Biochemist: The target is a putative bacterial pterin-4-alpha-carbinolamine dehydratase.

Target sequence: MSNLENARCEACHADAPQVSDEELKELMREIPDWTPVTNDNVMMLQREFKFKNFKQALAFTNRVGDLAEEEKHHPELVTEWGKVTVTWWTHAINGLHKNDFIMAAKTDSVVDA

Starting minibinder: QGEITVEREGNRVTITASDEEYGPFLRIIANKAEKYPDVLENWEEYIELAIEIAEKRIKKIEQ

Structural biologist: All structures and outcomes here come from comparing computed predictions, not from measurements.

Biochemist: Binder Tyr22 rests against target His91 and hydrogen-bonds to it through its own backbone. Should we expect p.Tyr22Ile to help?

Structural biologist: No, expect a steep decline. No reliable pose emerges to explain why, and the starting design remains our template.

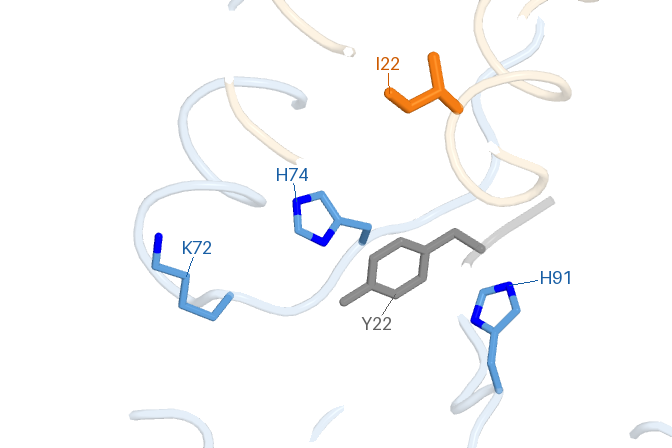
The p.Tyr22Ile variant overlaid on the template pose, with the old side chain gray, the new orange, and target Lys72, His74 and His91 blue. Throughout, dashed lines are the polar contacts of just the one model drawn; the description keeps to bonds found in a majority of the models.

Biochemist: How would p.Tyr22Ser fare at that same spot?

Structural biologist: Likely better, and it becomes the template. Ser22 has no stable contact and binder Ile61 leaves target His74, so the contacts don't explain the gain.

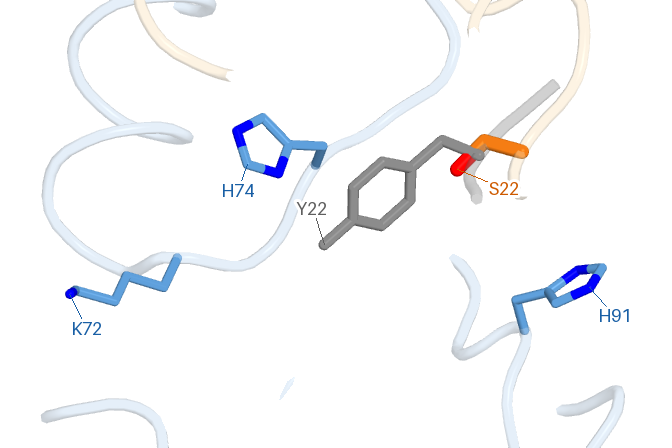
Mutation p.Tyr22Ser beside target Lys72, His74 and His91.

Biochemist: Binder Ile28 touches target Phe54, Leu58 and Thr79. Binder Tyr36 and Asp38 meet target Trp81, with Asp38 hydrogen-bonding to it and the Phe54 backbone. Do p.Ile28Asn, p.Tyr36Phe and p.Asp38Asn together tighten or loosen binding?

Structural biologist: They are predicted to loosen it greatly, leaving no trustworthy pose. Polar Asn28 may suit that greasy patch poorly, but no mutation is isolated.

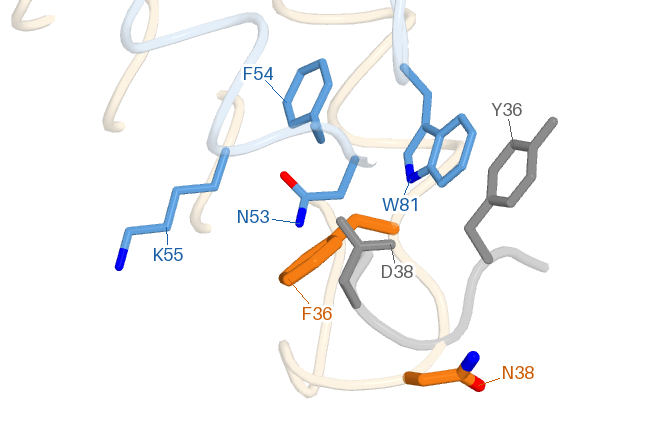
Mutations p.Asp38Asn and p.Tyr36Phe overlaid on the template pose, with target Asn53, Phe54, Lys55 and Trp81.

Biochemist: Binder Phe25 pairs backbones with target Leu77, Ala50 grazes target Leu58, and Arg57 bonds to the target's Gly65 backbone and salt-bridges Asp66. Does binding drop with p.Phe25Val, p.Ala50Ile and p.Arg57Gln?

Structural biologist: Yes, predicted binding drops sharply. Ile50 packs against target Leu58 and Gln57 bonds to target Gly65 and His74. However, the salt bridge goes, as does some backbone pairing at binder positions 25 and 27, which probably costs more.

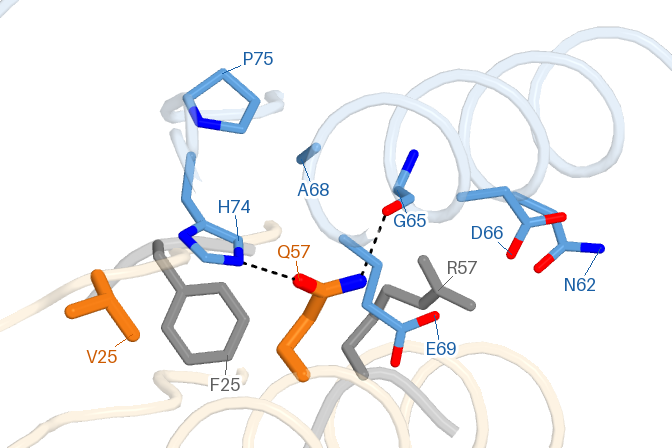
Mutations p.Arg57Gln and p.Phe25Val near target Gly65, Asp66, His74 and Pro75.

Biochemist: Binder Gln1 and Ser22 lack stable contacts, while Ala30 touches target Phe54. My colleague thinks p.Gln1Ser, p.Ser22Tyr and p.Ala30Val together weaken binding. Do you?

Structural biologist: No, modelled binding strengthens, and all three enter the template. Tyr22 regains target His91, while binder Tyr46 and Ile61 reach target Leu58 and His74, respectively. Ser1 stays free. The larger Val30 may cover Phe54 better, though the credit can't be divided.

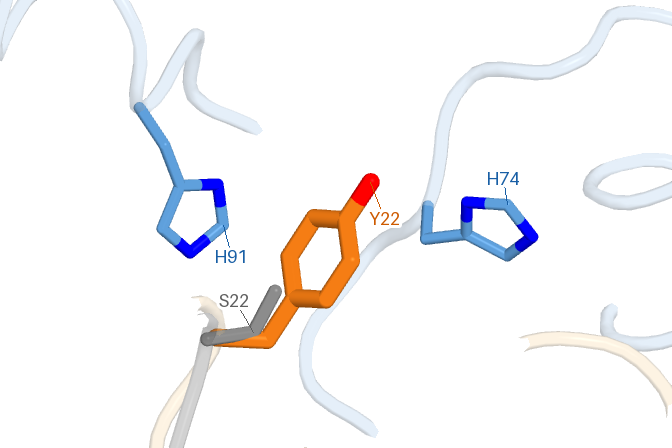
Mutation p.Ser22Tyr beside target His74 and His91.

Biochemist: Binder Leu26 touches target Leu77, Arg57 pairs with target Asp66, and Lys60 meets target Glu69. Should p.Leu26Ser, p.Arg57Tyr and p.Lys60Arg improve things?

Structural biologist: No, expect a large decline. Tyr57 moves to target His74, Pro75 and Leu77, and Arg60 takes over the Asp66 salt bridge. That apparently can't offset losing Arg57 and shrinking Leu26 to a serine that only brushes Leu77.

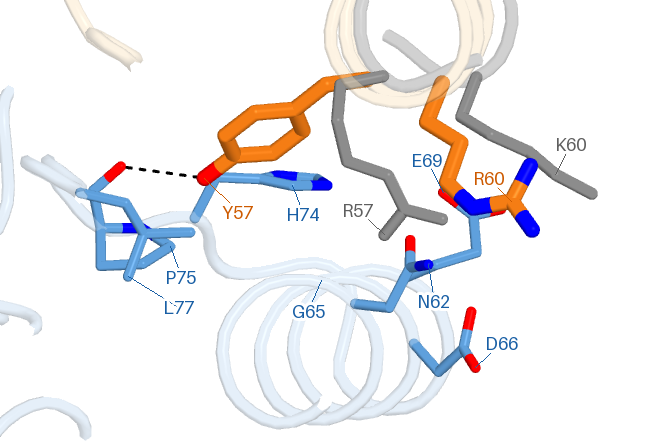
Mutations p.Arg57Tyr and p.Lys60Arg near target Asp66, Glu69, His74, Pro75 and Leu77.

Biochemist: Binder Tyr22 touches target His91, Ile28 target Leu58 and Thr79, and Tyr46 target Phe54 and Leu58. How would p.Tyr22Thr, p.Ile28Leu and p.Tyr46Trp fare?

Structural biologist: Likely worse than the template. Thr22 keeps His91 and Trp46 adds target Lys55, but binder Leu28 and Leu49 lose Leu58, suggesting disturbed hydrophobic packing.

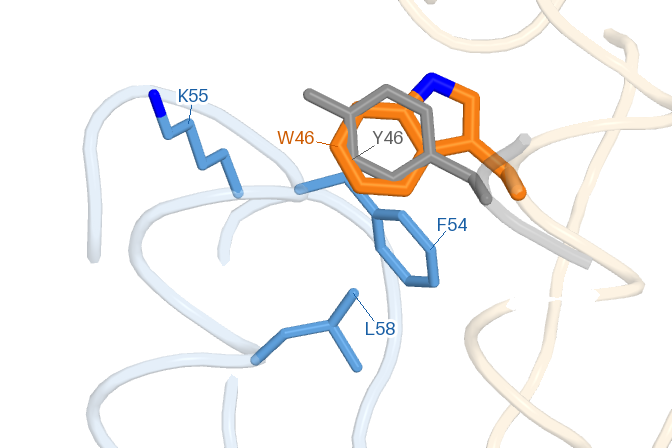
Mutation p.Tyr46Trp beside target Phe54, Lys55 and Leu58.

Biochemist: Does p.Tyr46Glu alone, replacing that ring on the binder's helix, tighten or loosen binding?

Structural biologist: It loosens it, by the predictions. Glu46 keeps target Phe54 but loses Leu58, and a carboxylate probably covers these nonpolar side chains poorly.

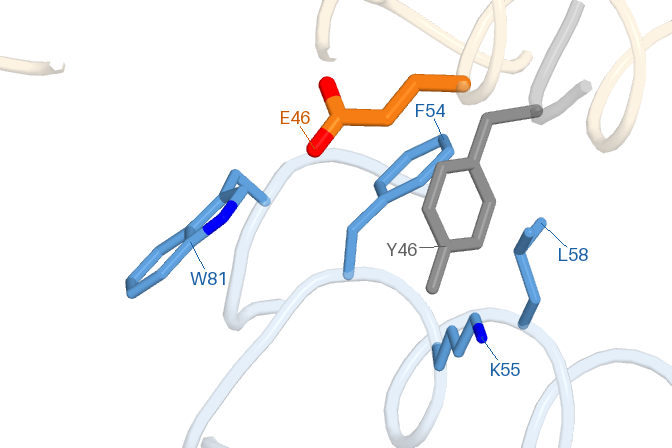
Mutation p.Tyr46Glu beside target Phe54, Lys55, Leu58 and Trp81.

Biochemist: Binder Lys60 lies against target Glu69. Does binding drop with p.Lys60Asn?

Structural biologist: No, it is expected to hold steady, and the template stays. Asn60 keeps that contact, so positive charge seems dispensable here.

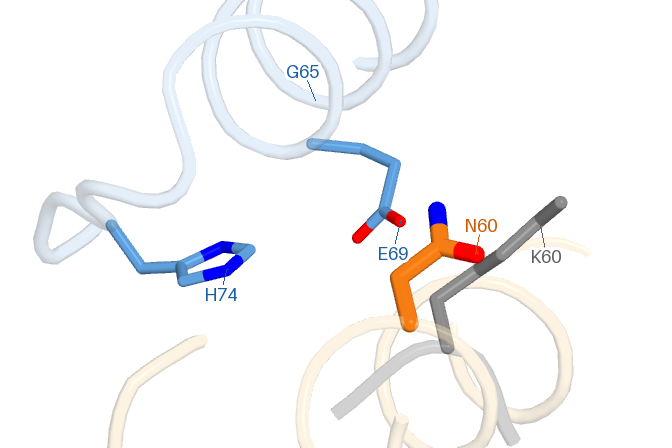
Mutation p.Lys60Asn beside target Gly65, Glu69 and His74.

Biochemist: Binder Asp38 hydrogen-bonds to target Trp81 and the Phe54 backbone. Does p.Asp38Val bind more poorly, as my colleague suspects?

Structural biologist: Yes, that is the prediction. Val38 still touches Trp81, but its side chain cannot hydrogen-bond, which probably explains the loss.

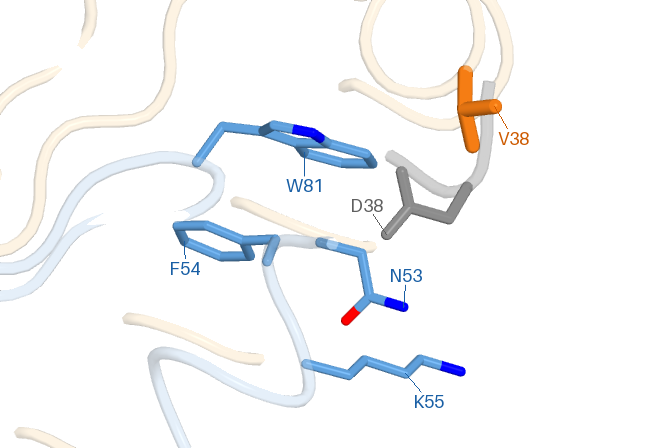
Mutation p.Asp38Val beside target Asn53, Phe54, Lys55 and Trp81.

Biochemist: Binder Arg57 engages Gly65 and Asp66 on the target's helix. Should we expect improvement from p.Arg57His?

Structural biologist: No, expect a decline. His57 touches both and bonds to target Asn62, but this shorter, mostly neutral residue forms no salt bridge, a plausible cause.

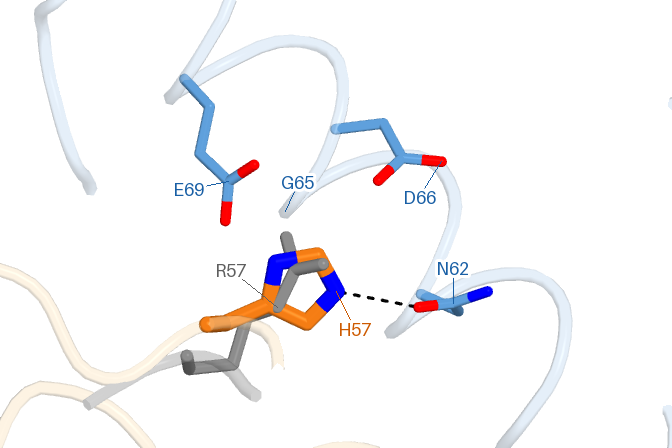
Mutation p.Arg57His beside target Asn62, Gly65, Asp66 and Glu69.

Biochemist: And were the binder to carry p.Arg57Tyr alone?

Structural biologist: Likely far worse. Tyr57 touches target Gly65 and bonds to the Asn62 backbone. The salt bridge is again missing, and the bulky ring may fit awkwardly.

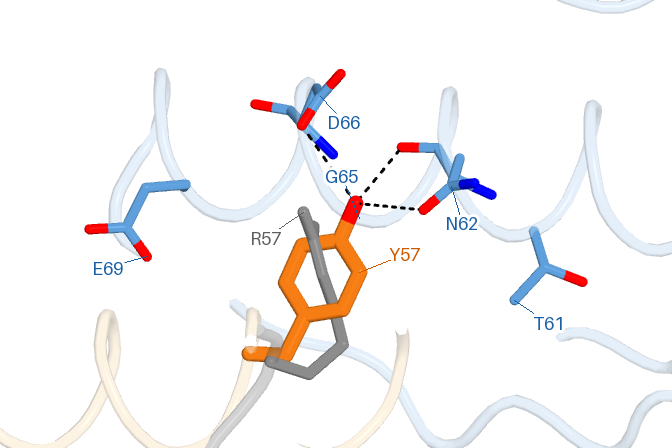
Mutation p.Arg57Tyr beside target Asn62, Gly65 and Asp66.

Biochemist: Binder Tyr36, Arg57 and Lys60 meet target Trp81, Asp66 and Glu69, respectively. Is binding tighter or looser with p.Tyr36Val, p.Arg57Lys and p.Lys60Glu?

Structural biologist: Much looser, as modelled, although Val36 still touches Trp81 and Lys57 keeps the salt bridge. Glu60 sits near Asp66, so repulsion may contribute, but this round can't separate the causes.

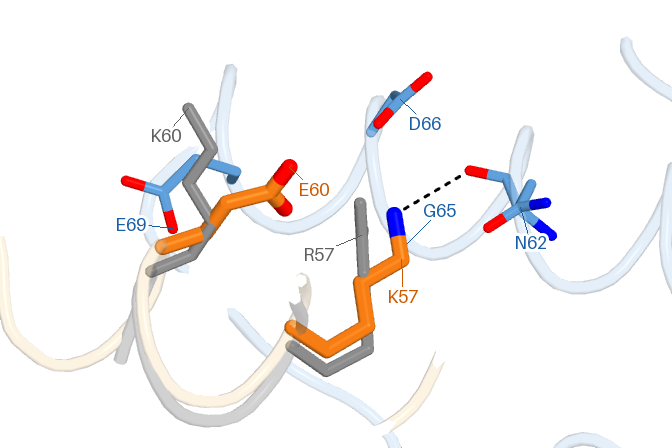
Mutations p.Arg57Lys and p.Lys60Glu near target Asn62, Gly65, Asp66 and Glu69.

Biochemist: Ile28, on the binder's pairing strand, contacts target Leu58 and Thr79. Does binding drop with p.Ile28His?

Structural biologist: Yes, computed binding falls steeply, with no dependable pose. As with asparagine earlier, a polar group may be unwelcome beside Leu58.

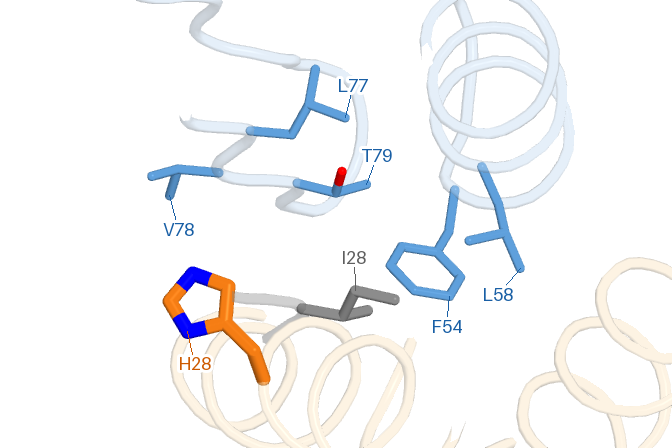
Mutation p.Ile28His overlaid on the template pose, with target Phe54, Leu58 and Thr79.

Biochemist: Binder Asp19, on the preceding strand, has no lasting target contact. My colleague expects weaker binding from p.Asp19Thr. Do you agree?

Structural biologist: No, predicted binding is stronger, and this becomes the template. Thr19 has no lasting contact either, but binder Tyr22 gains a hydrogen bond to target His74, so the effect may be indirect.

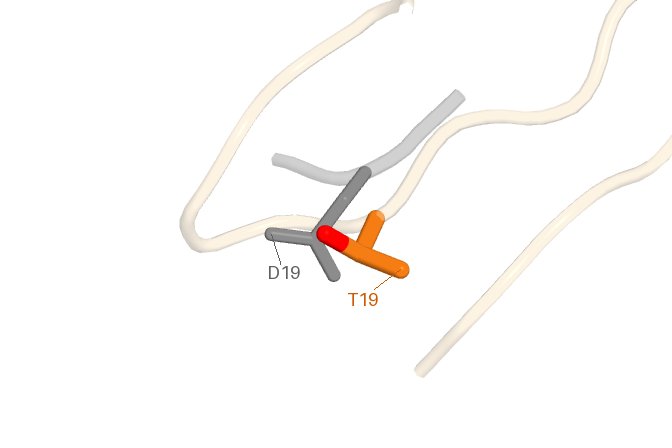
Mutation p.Asp19Thr, with no target residue near enough to draw.

Biochemist: Binder Tyr46 still spans target Phe54 and Leu58. Should p.Tyr46Val help?

Structural biologist: No, expect a decline. Like glutamate, valine keeps Phe54 and loses Leu58, suggesting that reach matters even for a nonpolar residue.

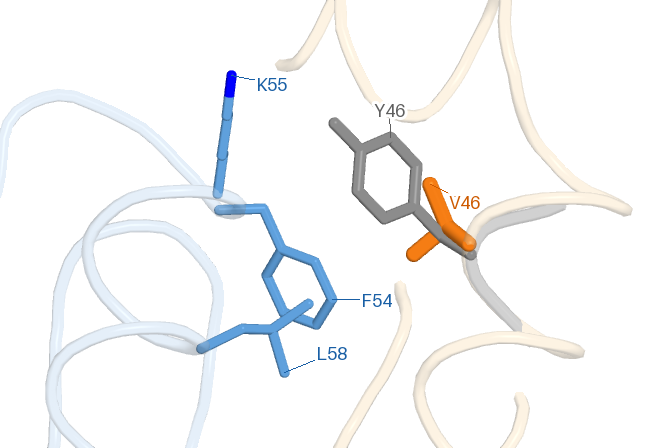
Mutation p.Tyr46Val beside target Phe54, Lys55 and Leu58.

Biochemist: Binder Val39 touches target Phe54. How would p.Val39Ile fare?

Structural biologist: Likely on par, so the template stays. Ile39 adds target Trp81 while binder Tyr22 loses its bond to target His74, perhaps an even trade.

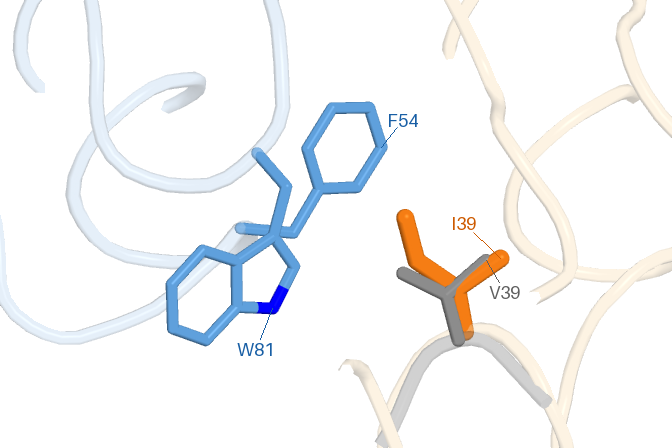
Mutation p.Val39Ile beside target Phe54 and Trp81.

Biochemist: Which design comes out best overall?

Structural biologist: The one carrying p.Gln1Ser, p.Asp19Thr and p.Ala30Val, with Tyr22 restored. It is predicted to be far better than the start, with a confidently modelled interface.

Final sequence: SGEITVEREGNRVTITASTEEYGPFLRIIVNKAEKYPDVLENWEEYIELAIEIAEKRIKKIEQ

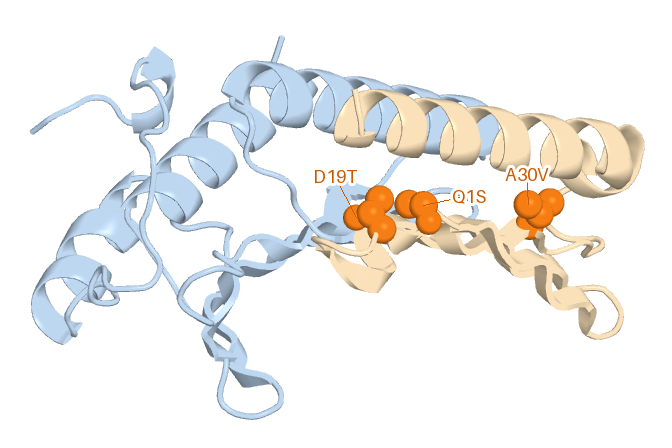
The final complex, with the target pale blue, the binder pale orange and side chains differing from the start as orange spheres.

Biochemist: What does this target want from a binder?

Structural biologist: The predictions favor a binder strand, residues 25 to 29, pairing backbones with target Leu77 and Thr79. Around it, they favor nonpolar cover for target Phe54, Leu58 and Leu77: aliphatic binder residues at 26, 28, 30 and 39, and tyrosine's reach at 46. The preferred polar anchors are binder Asp38, bonding to target Trp81 and the Phe54 backbone, and binder Arg57, pairing with target Asp66. With Thr19 present, binder Tyr22 engages target His74 and His91, though serine at 22 also fares well in an earlier template.

The predictions argue against isoleucine at binder position 22, polar residues at 28, shorter side chains at 46, and giving up Asp38 or Arg57. Position 60 tolerates neutral asparagine, but a negative charge there, near target Asp66, is probably best avoided.